# Editing a minibinder against a RelE/ParE family toxin

The target is a type II toxin-antitoxin system RelE/ParE family toxin from Corynebacterium.

Target sequence: MAGGFMYRNQIRWYAPGGESDPVSKREFKALSKEGQGALGAKLKRLAKAEIGLQDLRHIRGEIYEVRVQVGGNHYRAMLIQDSPVHYIILSCFFKNQRKTPKTELQKAEQRLKNWRNRN

Starting binder sequence: MELTFEQKAVAVYRKYGKDFDKAYDAYEDKVESGKATEEDRVMNALFGYFYWNQDELKPIINQ

A model of the two together, with the target as the first chain:
Amino acid sequence: MAGGFMYRNQIRWYAPGGESDPVSKREFKALSKEGQGALGAKLKRLAKAEIGLQDLRHIRGEIYEVRVQVGGNHYRAMLIQDSPVHYIILSCFFKNQRKTPKTELQKAEQRLKNWRNRN
Amino acid sequence: MELTFEQKAVAVYRKYGKDFDKAYDAYEDKVESGKATEEDRVMNALFGYFYWNQDELKPIINQ
């Protein structure tokens, strides 16, 4: 728990079969260090309830997207709000000309389906 | 010689000490305002990187 702040929401990371190896967290950690920093900063604001879904881009169905920019690069996370106090990070990626929003959305949708089948 | 991003993140942590969370919030607010400079976005990223990667930074912190 970070001192000096009250966390009203928990950030959880999508894992296909368990909590020991969250694939969306590995995707986050694979981003550039600047990208992890910038994206992580906005995820912290969600954790503190300083922003909510109304401050994010709605993509489709339950899926929202956090967008950040640093160093001329764009970084994104696809997520849902699974309960009033929980966000599930479905995926993280660096936006480049080779990764389309449709491809990343399809991945996030499949992960959400898998999450729902277990929970 | 320029510090690595990790060394810069630790330097930010050390600079602010007990004020780390307050400074972090201020930089986040500036980024969200749409008026942040690139330097402000880099500072915000340094705070964020430290926040999410403290375990990886222990060797630098402990030097």

All structures and binding outcomes described here are computed rather than measured.

## Trial 1: Asn44 to Val

Binder Asn44, in helix 3, only grazes target Gly37, Ala38 and Ala41. The Val variant is predicted to bind better than the start and becomes the reference, the design on which further edits are made and judged.

Val44 lightly touches target Gly37 and Ala41. The contacts explain little, but a compact, branched side chain may suit this patch of small residues better than an amide.

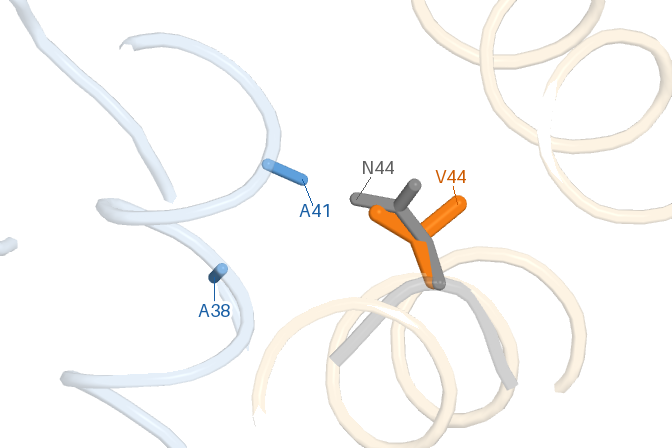
Binder Asn44 to Val near target Ala38 and Ala41, with the old side chain gray, the new one orange and target residues blue. Here and below, any dashes link polar atoms that lie close in one sampled model; a bond that most other predictions lack is treated as absent in the text.

## Trial 2: Glu28 to Ala

Binder Glu28, in helix 2, rests against target Ala41 and Arg45. Predicted binding increases with Ala, so the reference now carries both Val44 and Ala28.

Ala28 just brushes target Ala41, and the binder shifts. Binder Tyr13 gains target Met1, while binder Asp21 packs against target Lys44 and forms a salt bridge with it. Binder Phe5 loses target Glu34, and binder Glu6 loses its packing and salt bridge with target Lys33. A smaller side chain probably lets helix 2 settle more favorably.

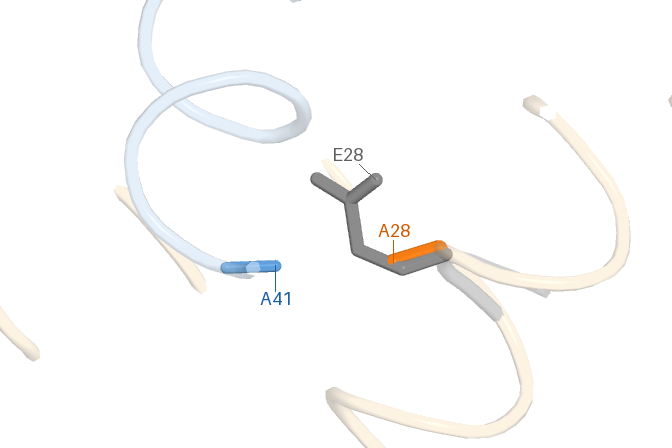
Binder Glu28 to Ala near target Ala41, with the old binder laid onto the new pose.

## Trial 3: Gly17 to Ile

Binder Gly17 sits in a loop, in slight contact with target Met1. In predicted binding, Ile is neither a gain nor a loss, and the reference stands.

Ile17 also only skims that methionine, so its extra hydrophobic surface seems to go unused. Elsewhere, binder Asp25 loses a backbone hydrogen bond to target Arg45.

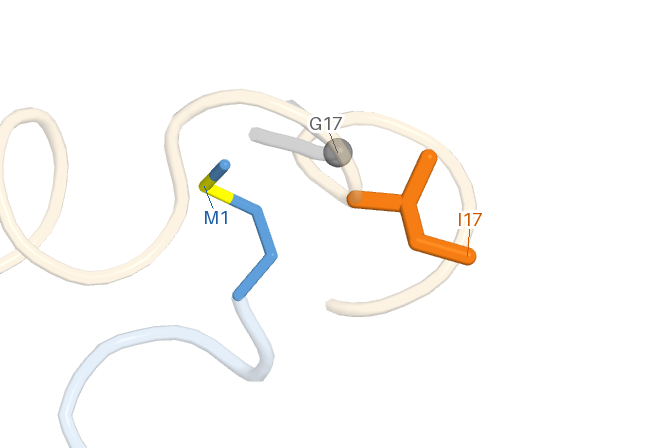
Binder Gly17 to Ile near target Met1.

## Trial 4: Tyr51 to Phe

Binder Tyr51, in helix 3, lies against target Phe5, Arg8 and Lys44, with a backbone hydrogen bond to Arg8. The Phe variant is predicted to bind about as well and is not kept.

Phe51 preserves these contacts and adds target Tyr7, although binder Tyr13 loses target Met1. The hydroxyl at position 51 appears dispensable.

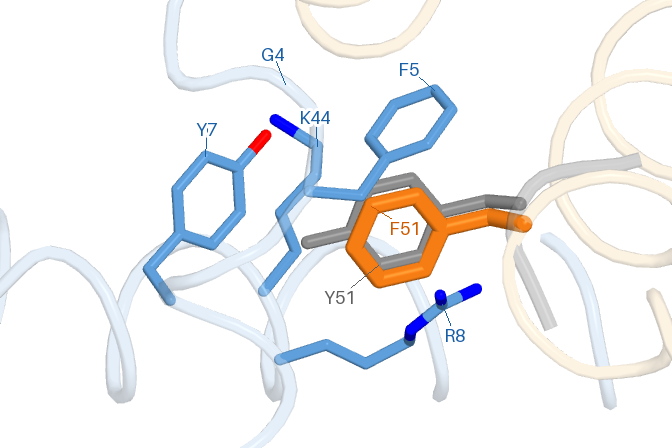
Binder Tyr51 to Phe among target Phe5, Tyr7, Arg8 and Lys44.

## Trial 5: Val44 to Thr

In the reference, binder Val44 sits against target Gly37. Computed binding shows essentially no change with Thr, so Val stays.

Thr44 makes the same contact. It has nearly the shape of Val but carries a hydroxyl, which suggests that compact shape matters more here than a wholly nonpolar surface.

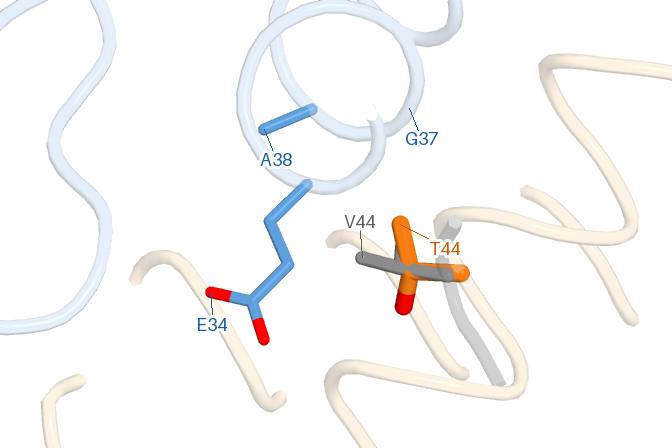
Binder Val44 to Thr beside target Glu34, Gly37 and Ala38.

## Trial 6: Ala28 to Leu

Binder Ala28 makes only glancing contact with target Ala41. In predicted binding, Leu is a large step backward from the reference and is dropped.

Leu28 presses against target Ala41 and Arg45, as Glu did, and the pose shifts. Binder Phe5 and Glu6 regain their starting contacts with target Glu34 and Lys33, while binder Tyr13 and Asp21 lose target Met1 and Lys44. Since both a charged and a hydrophobic residue fare worse than Ala, size is the likely problem.

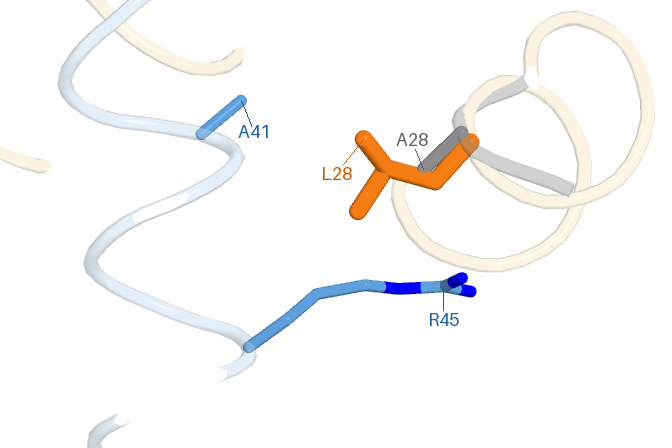
Binder Ala28 to Leu near target Ala41 and Arg45, with the old binder laid onto the new pose.

## Trial 7: Asp25 to Asn

Binder Asp25, in helix 2, forms salt bridges with target Lys44 and Arg45, adds packing and a backbone hydrogen bond with Arg45, and lies near the target's like-charged Glu50. The Asn variant is predicted to bind worse and is dropped.

Asn25 scarcely reaches target Arg45 and Glu50, and the binder shifts, trading contacts as in trial 6. Asn is similar in size but neutral, so the salt bridges probably outweigh any repulsion from Glu50.

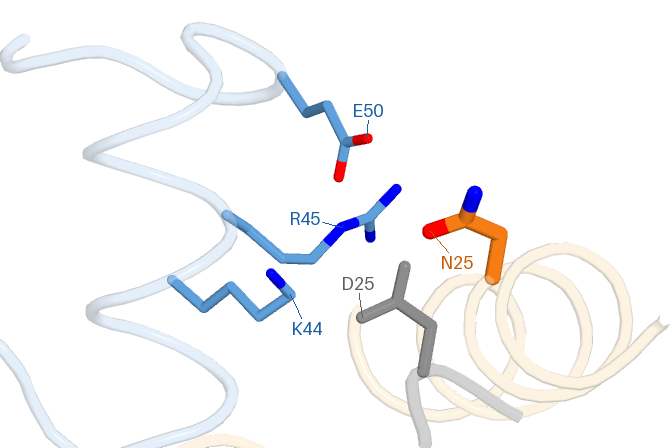
Binder Asp25 to Asn near target Lys44, Arg45 and Glu50.

## Trial 8: Phe50 to Met

Binder Phe50, in helix 3, leans on target Phe5. Predicted binding stays about level with Met, and the reference keeps Phe.

Met50 has no lasting contact with the target. The pairing of the aromatic rings apparently contributes little, perhaps because other binder residues also cover target Phe5.

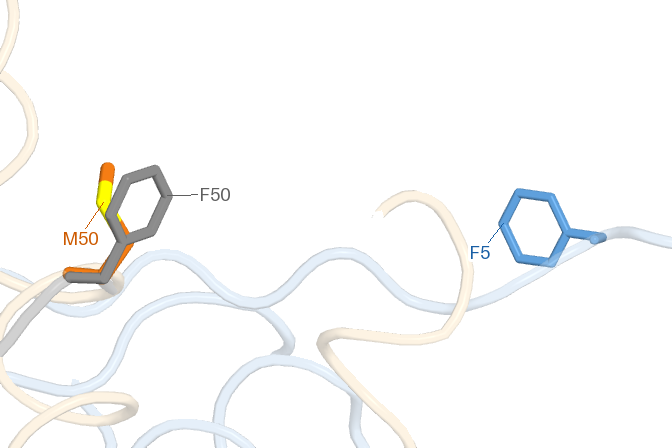
Binder Phe50 to Met near target Phe5.

## Trial 9: Tyr24 to Trp

Binder Tyr24, in helix 2, lies along target Gly37, Ala41 and Lys44 and hydrogen bonds to the backbone of Gly37 and Ala41. In modelled binding, Trp is a step backward, so Tyr stays.

Trp24 packs against target Gly40, Ala41 and Lys44, keeping the hydrogen bond to Gly37 but losing the one to Ala41. Binder Asp21 also loses its salt bridge to target Lys44. The larger ring probably matches the exposed backbone less well.

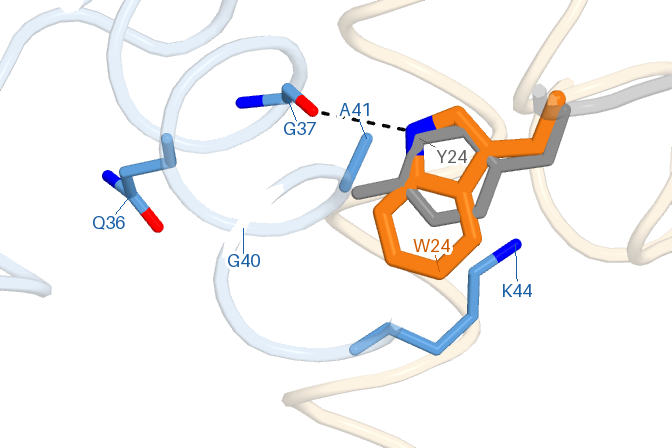
Binder Tyr24 to Trp beside target Gly37, Gly40, Ala41 and Lys44.

## Trial 10: Tyr24 to Arg

Binder Tyr24 again starts against target Gly37, Ala41 and Lys44. The Arg variant is predicted to bind far worse and is discarded.

Arg24 loses the ring's packing and hydrogen bonds and puts a positive charge near target Lys44 and Lys48. The pose shifts, with the same exchange of contacts as in trial 6. Repulsion added to lost packing would explain why Arg costs more than Trp.

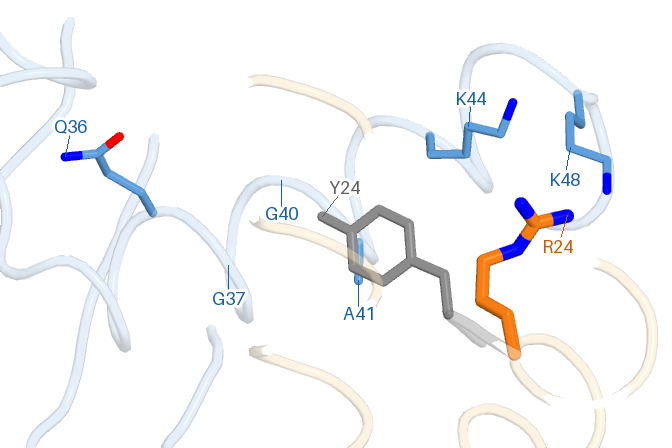
Binder Tyr24 to Arg near target Gly37, Ala41, Lys44 and Lys48.

## Trial 11: Phe5 to Tyr

Binder Phe5, in helix 1, rests on target Lys33. Computed binding neither rises nor falls appreciably with Tyr, and the reference is unchanged.

Binder Tyr5 meets the same lysine. Either ring can presumably cover its hydrocarbon stem, and the added hydroxyl finds no partner on the target.

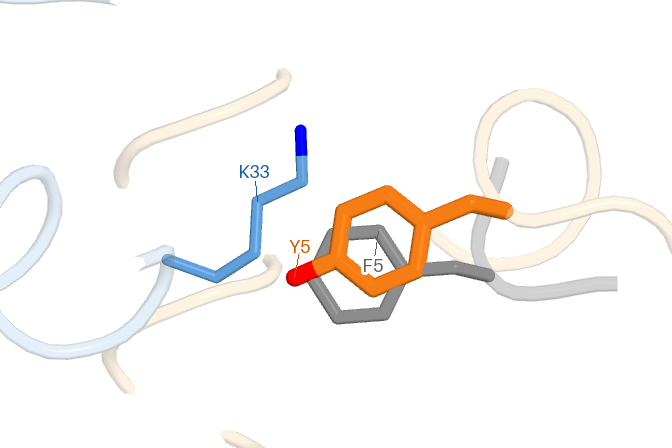
Binder Phe5 to Tyr beside target Lys33.

## Trial 12: Tyr51 to Gln

Binder Tyr51 contacts target Phe5, Arg8 and Lys44. In predicted binding, Gln is neither ahead of the reference nor behind it, and is not adopted.

Of those partners, Gln51 retains only Lys44, which binder Trp52 now also touches. Even the aromatic ring seems optional at position 51, though the neighbor's new contact may compensate.

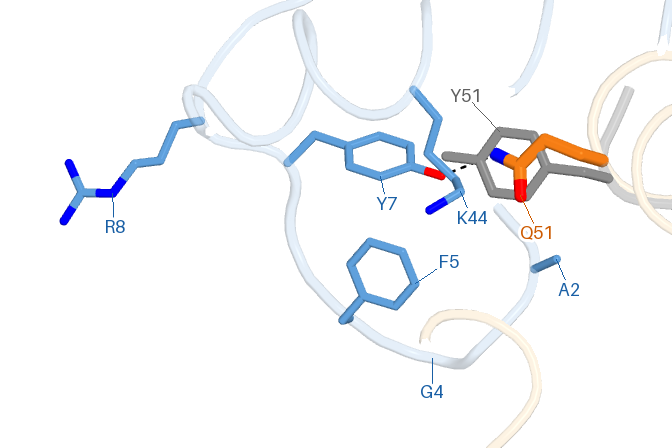
Binder Tyr51 to Gln among target Phe5, Tyr7, Arg8 and Lys44.

## Trial 13: Glu56 to Asp

Binder Glu56, in helix 3, forms a salt bridge with target Lys29. The Asp variant brings no predicted gain or loss, so Glu remains.

Asp56 keeps the bridge despite being one carbon shorter. The flexible lysine can probably accommodate either length.

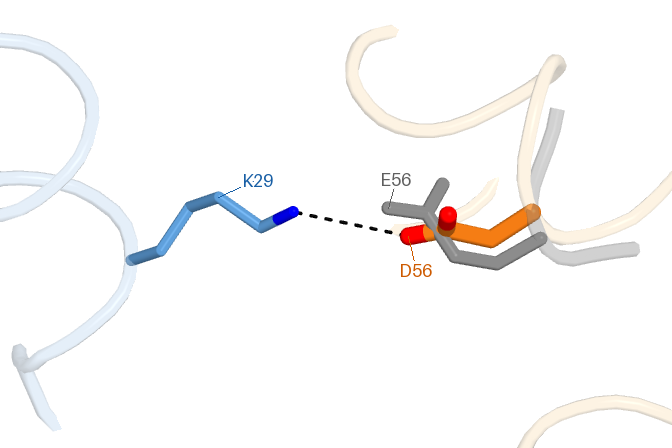
Binder Glu56 to Asp beside target Lys29.

## Trial 14: Val31 to Ile

Binder Val31, in helix 2, touches target Val70. Predicted binding is essentially unchanged with Ile, and the edit is not carried forward.

Ile31 keeps that contact, and binder Val44 picks up target Ala38. There appears to be room for an extra carbon but little reward for it.

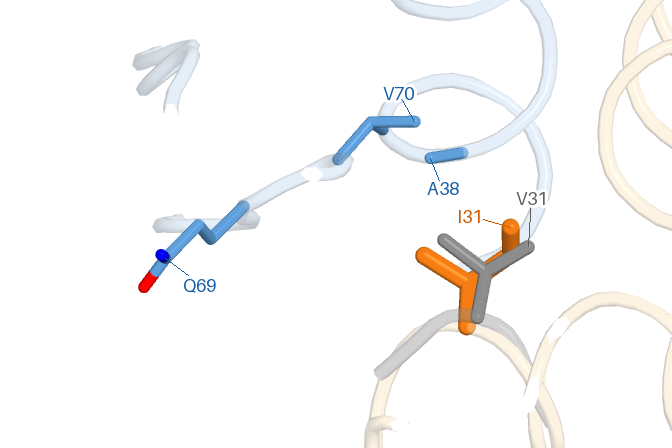
Binder Val31 to Ile near target Ala38, Gln69 and Val70.

## Trial 15: Gly48 to Asn

Binder Gly48, in helix 3, lightly meets target Gly37. In predicted binding, Asn falls far behind the reference and is dropped.

Asn48 packs against target Gln36 and Gly37, but binder Tyr24 loses its packing with target Gly37, as does binder Arg41 with target Val70. Facing glycines let helices approach closely, so the new side chain probably acts as a wedge.

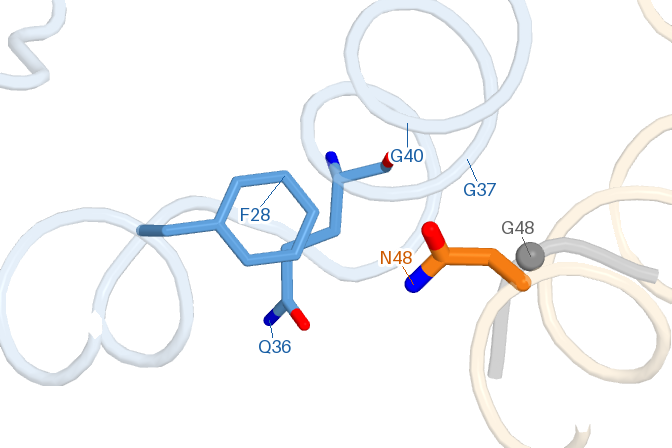
Binder Gly48 to Asn near target Phe28, Gln36, Gly37 and Gly40.

## Trial 16: Tyr13 to Met

Binder Tyr13, in helix 1, lies against target Met1 and Phe5. The Met variant is expected to bind about equally well, leaving the reference in place.

Met13 keeps target Met1 and gives up target Phe5. As at binder positions 50 and 51, an individual contact with that ring seems expendable.

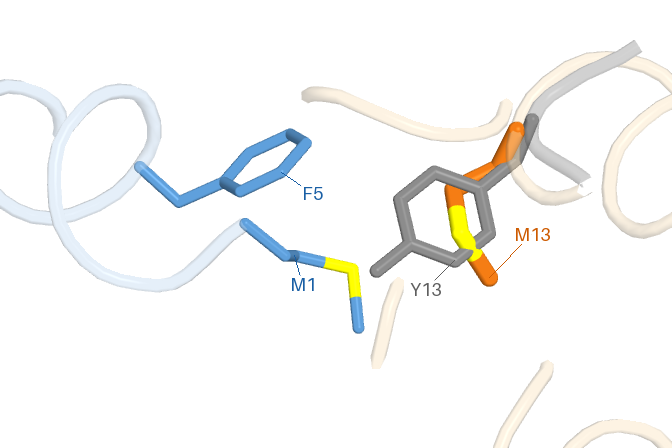
Binder Tyr13 to Met near target Met1 and Phe5.

## Trial 17: Tyr51 to Arg

Binder Tyr51 sits among target Phe5, Arg8 and Lys44. Predicted binding decreases with Arg, so Tyr is retained.

Arg51 loses that packing and brings its charge close to target Lys44. The pose shifts: binder Phe5 and Glu6 recover their starting contacts, binder Tyr13 leaves target Met1, and binder Asp21 loses its packing with target Lys44 and its salt bridge to target Lys48. Because neutral Phe and Gln are tolerated, positive charge is the likely cause.

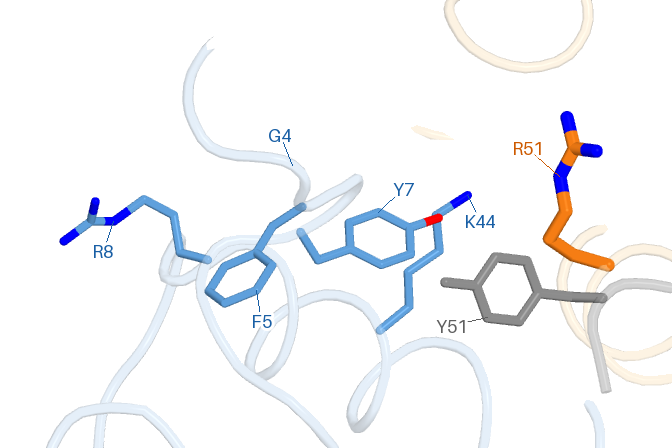
Binder Tyr51 to Arg among target Phe5, Tyr7, Arg8 and Lys44.

## The final design

The best design comes from trial 2 and carries Asn44 to Val and Glu28 to Ala. It is predicted to bind far better than the start, and its interface is modelled with confidence.

Final binder sequence: MELTFEQKAVAVYRKYGKDFDKAYDAYADKVESGKATEEDRVMVALFGYFYWNQDELKPIINQ

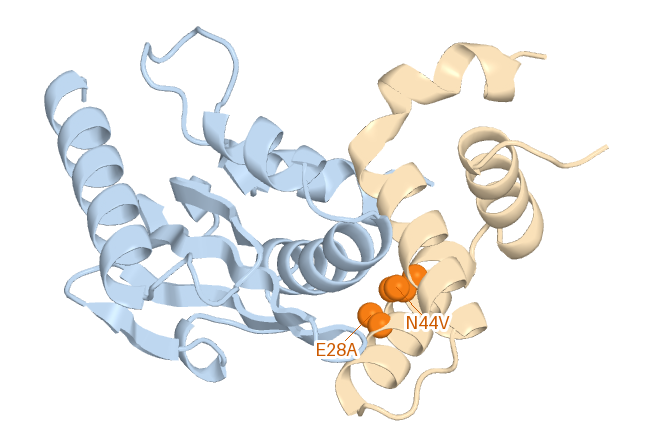
The final complex, with the target pale blue, the binder pale orange and the changed side chains, Val44 and Ala28, as orange spheres.

## What this target wants from a binder

The predictions favor a close fit against the target helix bearing Gly37 and Ala41. On the binder, that means Ala at 28, Gly at 48 and a compact, branched Val or Thr at 44. Tyr is preferred at 24, where it combines ring packing with hydrogen bonds to the target's backbone.

They also favor negative charge facing the target's basic side chains, most clearly binder Asp25 opposite target Lys44 and Arg45. Binder Asp21, Asp29 and Glu32 form further modelled salt bridges, and binder Trp52 nestles among target Ile11, Trp13, Phe28 and Leu43, though no trial tests these positions. Either Glu or Asp at binder position 56 serves target Lys29.

Binder positions 5, 13, 17, 31 and 50 tolerate the edits tried, and 51 accepts neutral Tyr, Phe or Gln. The predictions argue against added bulk at 28 or 48, Trp at 24, removing the charge at 25, and placing Arg at 24 or 51 beside target Lys44.